The surface this binder covered, on an ArsR family transcriptional regulator from Natrialbaceae, was a patch of neighbouring helices flanked by loops. The helices mixed hydrophobic and polar side chains. Beside them lay a largely nonpolar stretch near the N terminus and a loop rich in proline and aspartate.

The target sequence: MCGYPLVICMSQVHDELYEVVSNVQRRQLLFALLEDSPKPDSPEELDTPPDSTKSEESIRIEYRHVHLPKLDEQGFINWFPKMNYVEQGPKFDEVESTLELLAEHHKELAKVK

The starting design, a three-helix minibinder of 93 residues: NEIKKLLKILEKLEKKLFELFKKAKNNKDNQKEFFKLYKIYVKLLIKFSKLILEEIEDDDDDDDDDDKKKKKIIHKIDKMLIMAIILKLKLSQ

Predicted starting complex, target first:
């Protein structure tokens, strides 16, 4: 047993937005595009979840071949592989409010004295 | 100790929040109760994250494996926060 009990997750609620935002690399890109768009399709550093054992090479392959195509297909980004850039897609507004509220709550965490 | 107690409270509140969300579609009283519980839940998630971060600073000297377990819990708390935000926004539309 890992020491802390597991908490209840959203396994009982299937939700496209939750699935998109809950992945660390996808969330990193979406936050970057919220700040400024367009962005290069290959960031210098990729966030990783704390339990990842994957190599840097494997993480970057997954980013380019799983995460970018997934976000593009769903409409949250427009990916231009020939130009090596991404921008906000036609459905980006559907994720924007979630990202803004999450950022607001993280600011509240930083204010703790 | 206090961390384990808070985690159990958070698990119970998550259950209640999800149950209120399911009932809130057809009932404004349940919608009001959802938003009240949401505010408490988010505040507790933030407090729990702070407690875990402070424990990492204190315990880090002796055991890297313990720090990794604590960071995994913070990651799970972030997912719980994302879920709560999405449920709130769905009711606010």
């Amino acid at each position: 047993m890992c020491g802390y009990p597991l908490v209840i997750c959203m396994s009982q609620v299937h939700d496209e937005l939750y699935e998109v935002v809950s992945n660390v690399q996808r969330r990193q890109l979406l936050f970057a595009l919220l700040e400024d768009s367009p962005k290069p399709d290959s960031p210098e550093e990729l966030d990783t979840p704390p339990d990842s054992t994957k190599s840097e090479e494997s993480i970057r392959i997954e980013y380019r071949h799983v995460h970018l195509p997934k976000l593009d297909e769903q409409g949250f980004i427009n990916w231009f592989p020939k130009m090596n850039y991404v921008e906000q897609g036609p459905k980006f507004d559907e994720v924007e409010s979630t990202l803004e509220l999450l950022a607001e709550h993280h600011k509240e965490l930083a204010k703790v004295k | 100790n206090e961390i384990k107690k808070l985690l159990k409270i958070l698990e119970k509140l998550e259950k209640k929040l999800f149950e209120l969300f399911k009932k809130a579609k057809n009932n404004k009283d349940n919608q009001k109760e959802f938003f009240k519980l949401y505010k408490i839940y988010v505040k507790l998630l933030i407090k729990f994250s702070k407690l875990i971060l402070e424990e990492i600073e204190d315990d880090d000297d002796d055991d890297d494996d313990d720090d990794k377990k604590k960071k995994k819990i913070i990651h799970k708390i972030d997912k719980m926060l994302i879920m709560a935000i999405i449920l709130k926004l769905k009711l606010s539309q």

All the structures and binding outcomes here were computed, and none was measured. Each design was made from the best one so far, called the reference, and compared with it. Mutations always refer to the binder.

The K50R and H75P form of the binder was predicted to grip the target less tightly than the starting reference. On binder helix 2, K50 had rested against the target's L109 and V112, and arginine kept only V112. On helix 3, proline still met the target's P50, as histidine had. Proline tends to disrupt helices, which may have contributed, but the effects of the two mutations could not be separated.

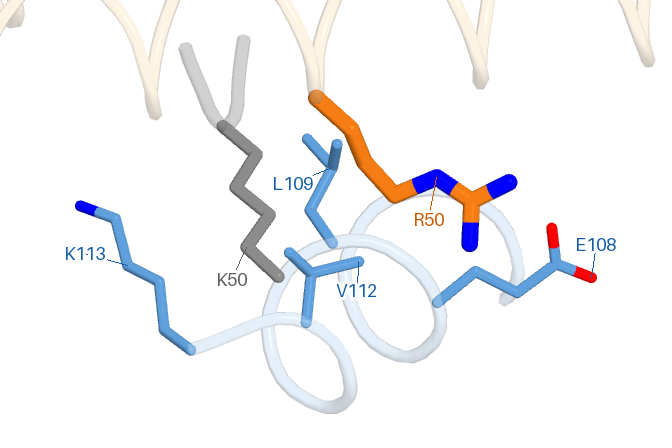
K50R, with the old side chain in gray, the new one in orange and target residues E108, L109, V112 and K113 in blue. Throughout, dashed lines are the polar contacts of just the one model drawn; the description keeps to bonds found in a majority of the models.

Upon K4R, the modelled complex formed about as readily. Neither lysine nor arginine at this helix 1 position made lasting contact with the target, so the swap kept a positive charge and probably offered the interface nothing new. The reference stayed as it was.

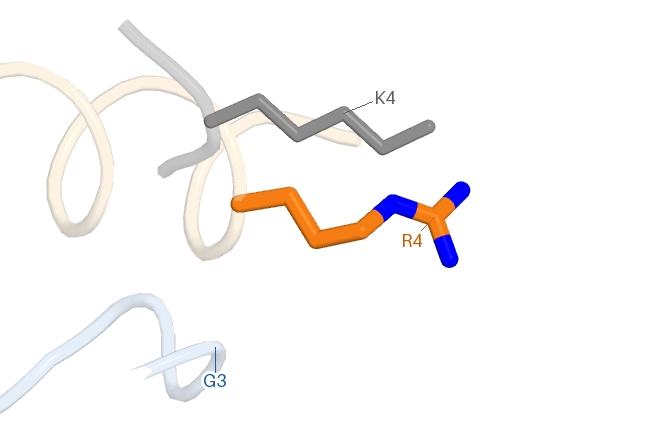
K4R, shown with target residue G3.

With L89H, predicted affinity diminished versus the reference. Near the end of binder helix 3, leucine had lain across the target's S97, T98 and L101, whereas histidine reached only S97. A polar ring was probably a poorer partner for the target's leucine and the methyl group of its threonine. New salt bridges appeared elsewhere, but the design still fell short.

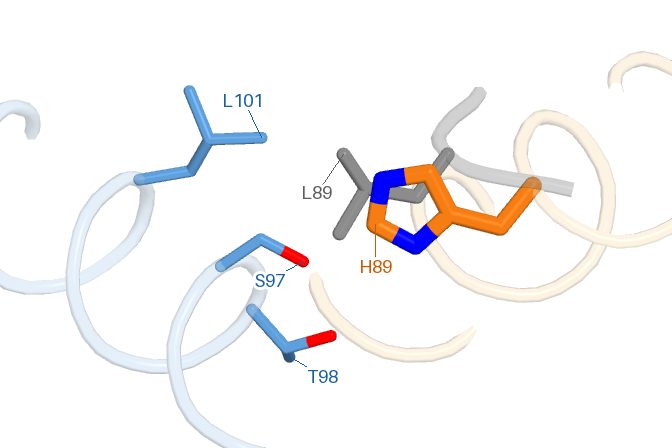
L89H, shown with target residues S97, T98 and L101.

Given E14F and I82L together, the binder was expected to bind less strongly. E14 on helix 1 had leaned on the target's I8 and hydrogen bonded to its backbone. A phenylalanine side chain cannot make that bond, and this one only grazed the target's V13. On helix 3, leucine kept the target partners of I82: Y18, V21, R27 and L102. The lost hydrogen bond was a plausible cause, though the altered shape at 82 could also have mattered.

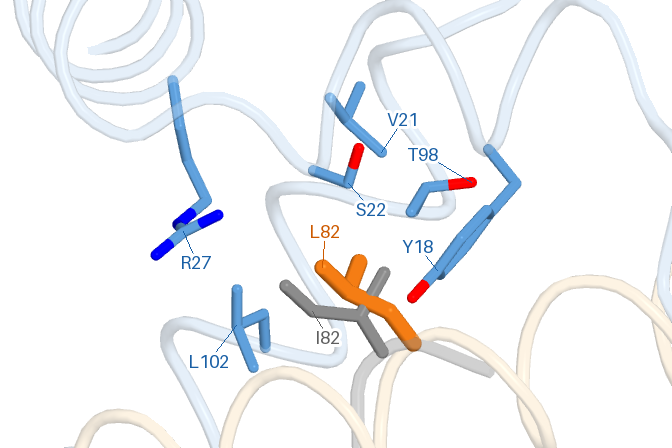
I82L among target residues Y18, V21, S22, R27, T98 and L102.

The L7M and K50M design gripped the target about as tightly in the prediction. Methionine at 7, on helix 1, reached the target's Y4, where leucine had found no regular partner. Methionine at 50 kept the target's L109 and V112 and added E108. These extra contacts brought no clear benefit, and neither mutation was kept.

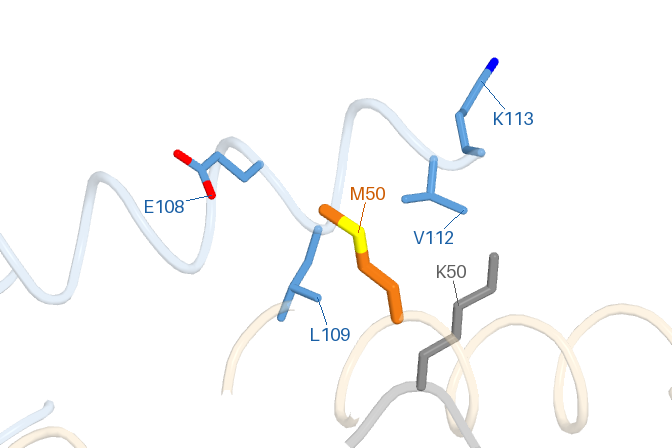
K50M beside target residues E108, L109, V112 and K113.

Upon L7F and K72E, the complex was predicted to form about as readily as the reference. Phenylalanine gave position 7 contacts with the target's Y4, P5 and L6. On helix 3, K72 had touched the target's P50 and D51, and glutamate now placed a negative charge near that aspartate. A gain in packing may have offset the repulsion, although other contacts shifted too. Both mutations were left behind.

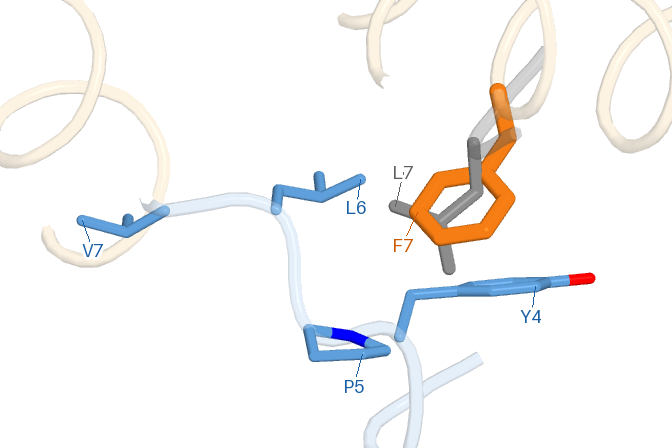
L7F beside target residues Y4, P5, L6 and V7.

With E11I, computed affinity stayed near that of the reference. The helix 1 glutamate had rested on the target's L6, and isoleucine made no consistent contact in its place. That contact seemed dispensable, and the reference was unchanged.

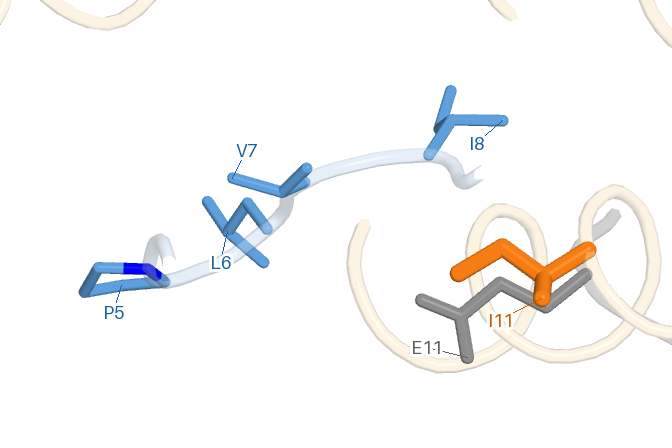
E11I, shown with target residues P5, L6, V7 and I8.

Carrying K68S and L81S, both on helix 3, the binder was predicted to bind less strongly. K68 had only brushed the target's P50, and serine lost that touch. L81 had sat against the target's L102 and H105, which the much shorter serine scarcely reached. Lost hydrophobic packing at 81 seemed the likelier explanation, although neither serine was tried alone.

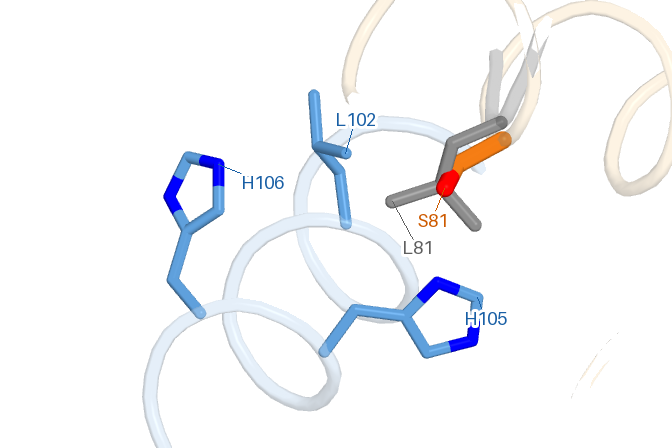
L81S beside target residues L102, H105 and H106.

The L81D form was predicted to grip the target far less tightly. Where leucine had met the target's L102 and H105, there were no new contacts to inspect, because the binder could no longer be placed reliably. Burying a charge against a leucine means stripping away its water with little in return. Together with the serine design, this suggested that position 81 needed nonpolar bulk.

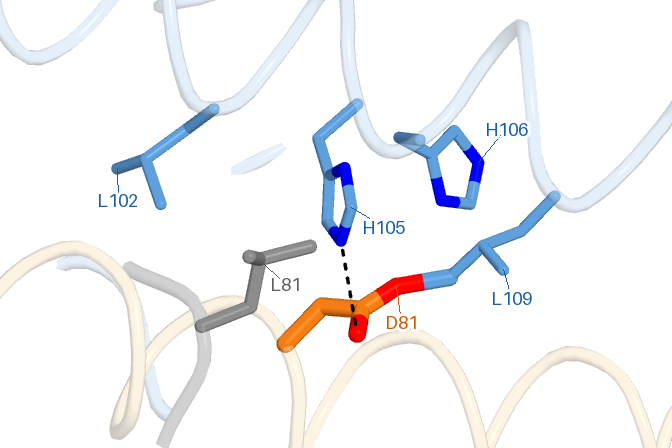
L81D, shown with target residues L102, H105, H106 and L109.

Upon I82M, the modelled complex formed less readily. Methionine touched the same target residues as isoleucine, Y18, V21, R27 and L102, so the local contacts did not explain the drop. Some packing disappeared elsewhere, including that of binder I85 on target H105. Since the design containing I82L had also fared worse, this site may have preferred the compact, beta-branched shape of isoleucine.

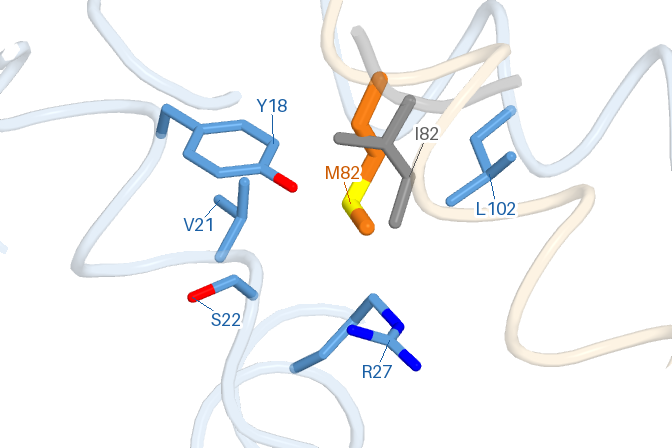
I82M among target residues Y18, V21, S22, R27 and L102.

With F18N and I85R, predicted affinity fell far below the reference. F18 on helix 1 had covered the target's Q12 and V13, while I85 on helix 3 had nestled among the target's T98, L101, L102 and H105. The mutant had no trustworthy bound arrangement. A long, charged arginine probably suited that largely nonpolar site poorly, but the loss of the aromatic ring at 18 may have shared the blame.

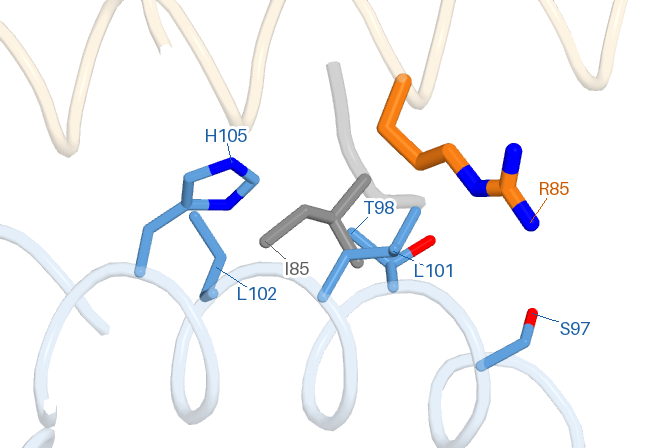
I85R, shown with target residues S97, T98, L101, L102 and H105.

Given K68R and I74R on helix 3, the binder was expected to bind more strongly. Position 68 lost its faint touch on the target's P50, and position 74, previously without a regular partner, now held a positive charge near the target's K113. Neither change explained the gain. Elsewhere, binder D78 formed a salt bridge with target R27, which may have helped, though that bridge had also appeared in the unsuccessful K68S and L81S design. Both arginines were carried forward in the new reference.

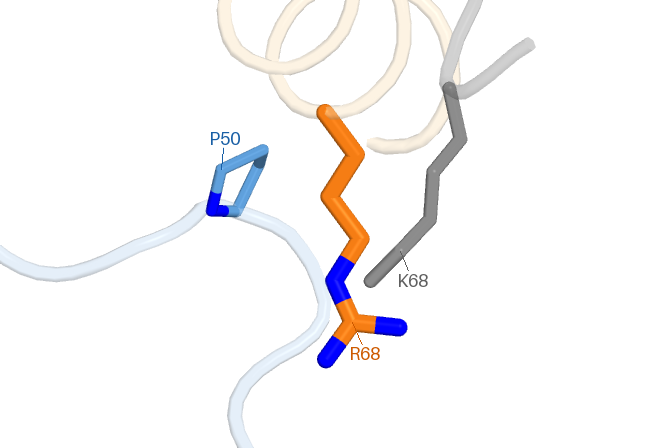
K68R and target residue P50, with the old binder laid onto the new pose.

The K72R and K90Q form was predicted to hold the target about as tightly as this new reference. Position 72 traded packing against the target's P50 and D51 for a salt bridge with D51. At the far end of helix 3, the salt bridge from K90 to the target's D15 became a hydrogen bond from glutamine. The two changes may have balanced out, even with a further bridge from binder K50 to target E108. The pair was not adopted.

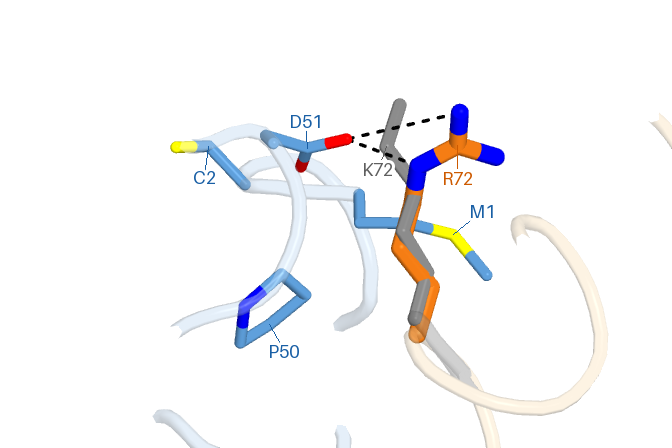
K72R, shown with target residues M1, C2, P50 and D51.

Upon L53F, the complex was predicted to form more readily. Leucine at this helix 2 position had made no lasting contact, but phenylalanine reached L109 and V112 on the target's C-terminal helix. The larger ring probably helped by covering hydrophobic surface beyond leucine's reach. One turn away, binder S49 gained a hydrogen bond to target H105, while some packing was lost elsewhere. L53F joined K68R and I74R in the reference.

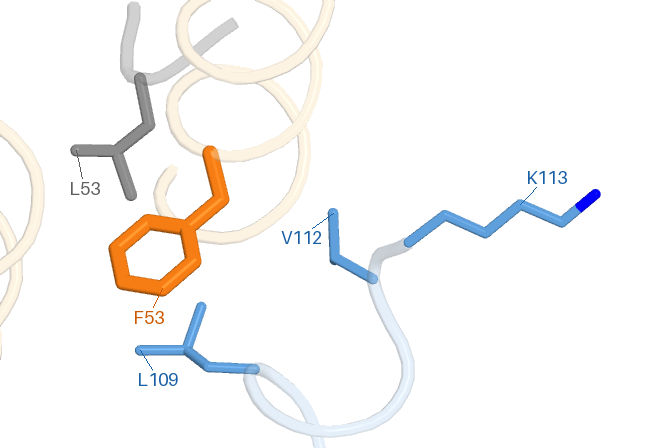
L53F beside target residues L109, V112 and K113.

With I86R, computed affinity dropped sharply from the reference. The helix 3 isoleucine had pressed against the target's D15, L17 and Y18, and with arginine no convincing complex emerged. The nearby aspartate might have looked like a partner for a positive charge, but the result suggested that fitting against the leucine and tyrosine mattered more.

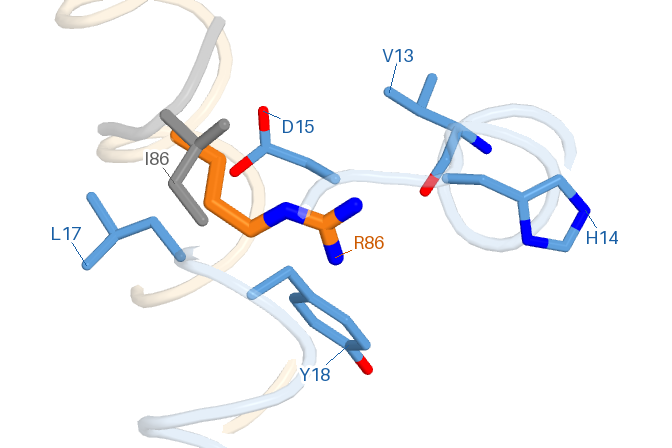
I86R laid onto the earlier design's pose, with target residues V13, H14, D15, L17 and Y18.

Carrying A84P, the binder was predicted to bind far less strongly. Alanine had only skimmed the target's M10, yet the proline variant could not be positioned with any certainty. The likely cause lay in the backbone. Proline lacks the amide hydrogen needed for a helical hydrogen bond, and a kink here could have displaced the binder's L81, I82, I85 and I86 together.

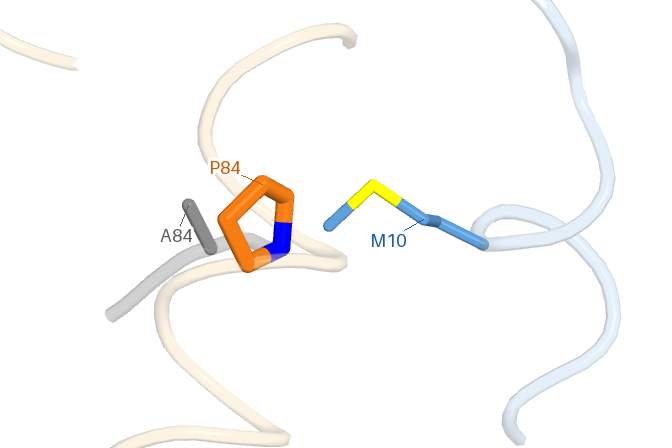
A84P laid onto the earlier design's pose, with target residue M10.

The K72R and K79E form gripped the target more tightly in the prediction and became the reference. Arginine at 72 kept lysine's contact with the target's P50 and added a salt bridge to D51. Further along helix 3, position 79 went from grazing the target's Y18 to grazing its R27, where a negative charge may have been more welcome. Binder R74 also gained a salt bridge to target D47, and binder H75 exchanged a hydrogen bond to target R27 for one to the D47 backbone. Better charge matching was a reasonable explanation, but K72R had brought no clear gain alongside K90Q, and neither mutation could take the credit alone.

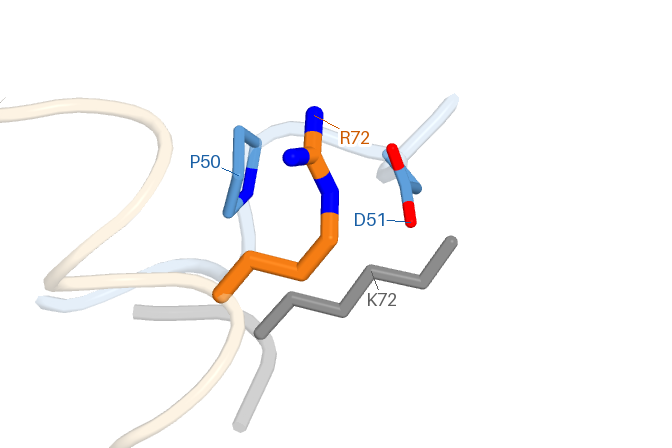
K72R beside target residues P50 and D51.

That design was the best overall. It carried L53F, K68R, K72R, I74R and K79E, had a confidently modelled interface, and was predicted to bind far better than the start.

Its sequence: NEIKKLLKILEKLEKKLFELFKKAKNNKDNQKEFFKLYKIYVKLLIKFSKLIFEEIEDDDDDDDDDDRKKKRIRHKIDEMLIMAIILKLKLSQ

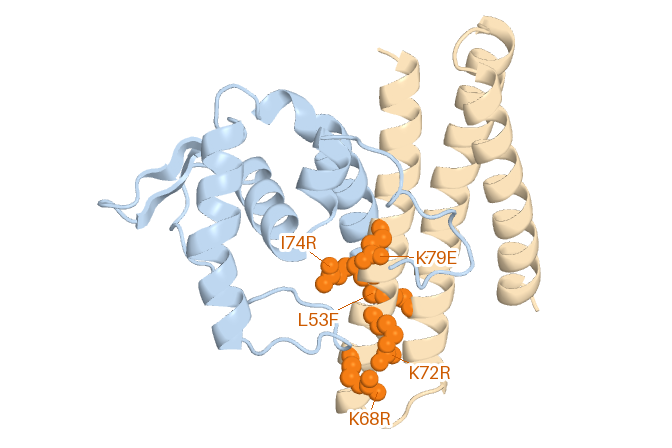
The whole final complex, with the target in pale blue, the binder in pale orange and the side chains changed by L53F, K68R, K72R, I74R and K79E as orange spheres.

Above all, the predictions favored an unbroken helix 3 with a hydrophobic face. In the final complex, the binder's L81 and I85 lay along the target helix around L101, I82 spanned the target's Y18 and L102, and I86 met the target's M10, L17 and Y18. Branched nonpolar side chains did best at these positions, with isoleucine preferred over methionine at 82, and leucine over histidine at nearby 89.

Around that core, the predictions favored an aromatic ring at binder position 53 over the target's L109 and V112. The best design also faced the target's acidic loop with arginines, pairing binder R72 with target D51 and binder R74 with target D47, although these arrived alongside other mutations. It kept the binder's E14 as a hydrogen bond partner for the backbone of the target's N-terminal stretch. The changes tried at binder positions 4, 7 and 11 came in designs that made little difference, even when they added contacts.

The changes to avoid, by these predictions, were proline within helix 3 and polar or charged residues on its hydrophobic face. The largest predicted losses all came in designs with a charge at binder position 81, 85 or 86, or a proline at 84.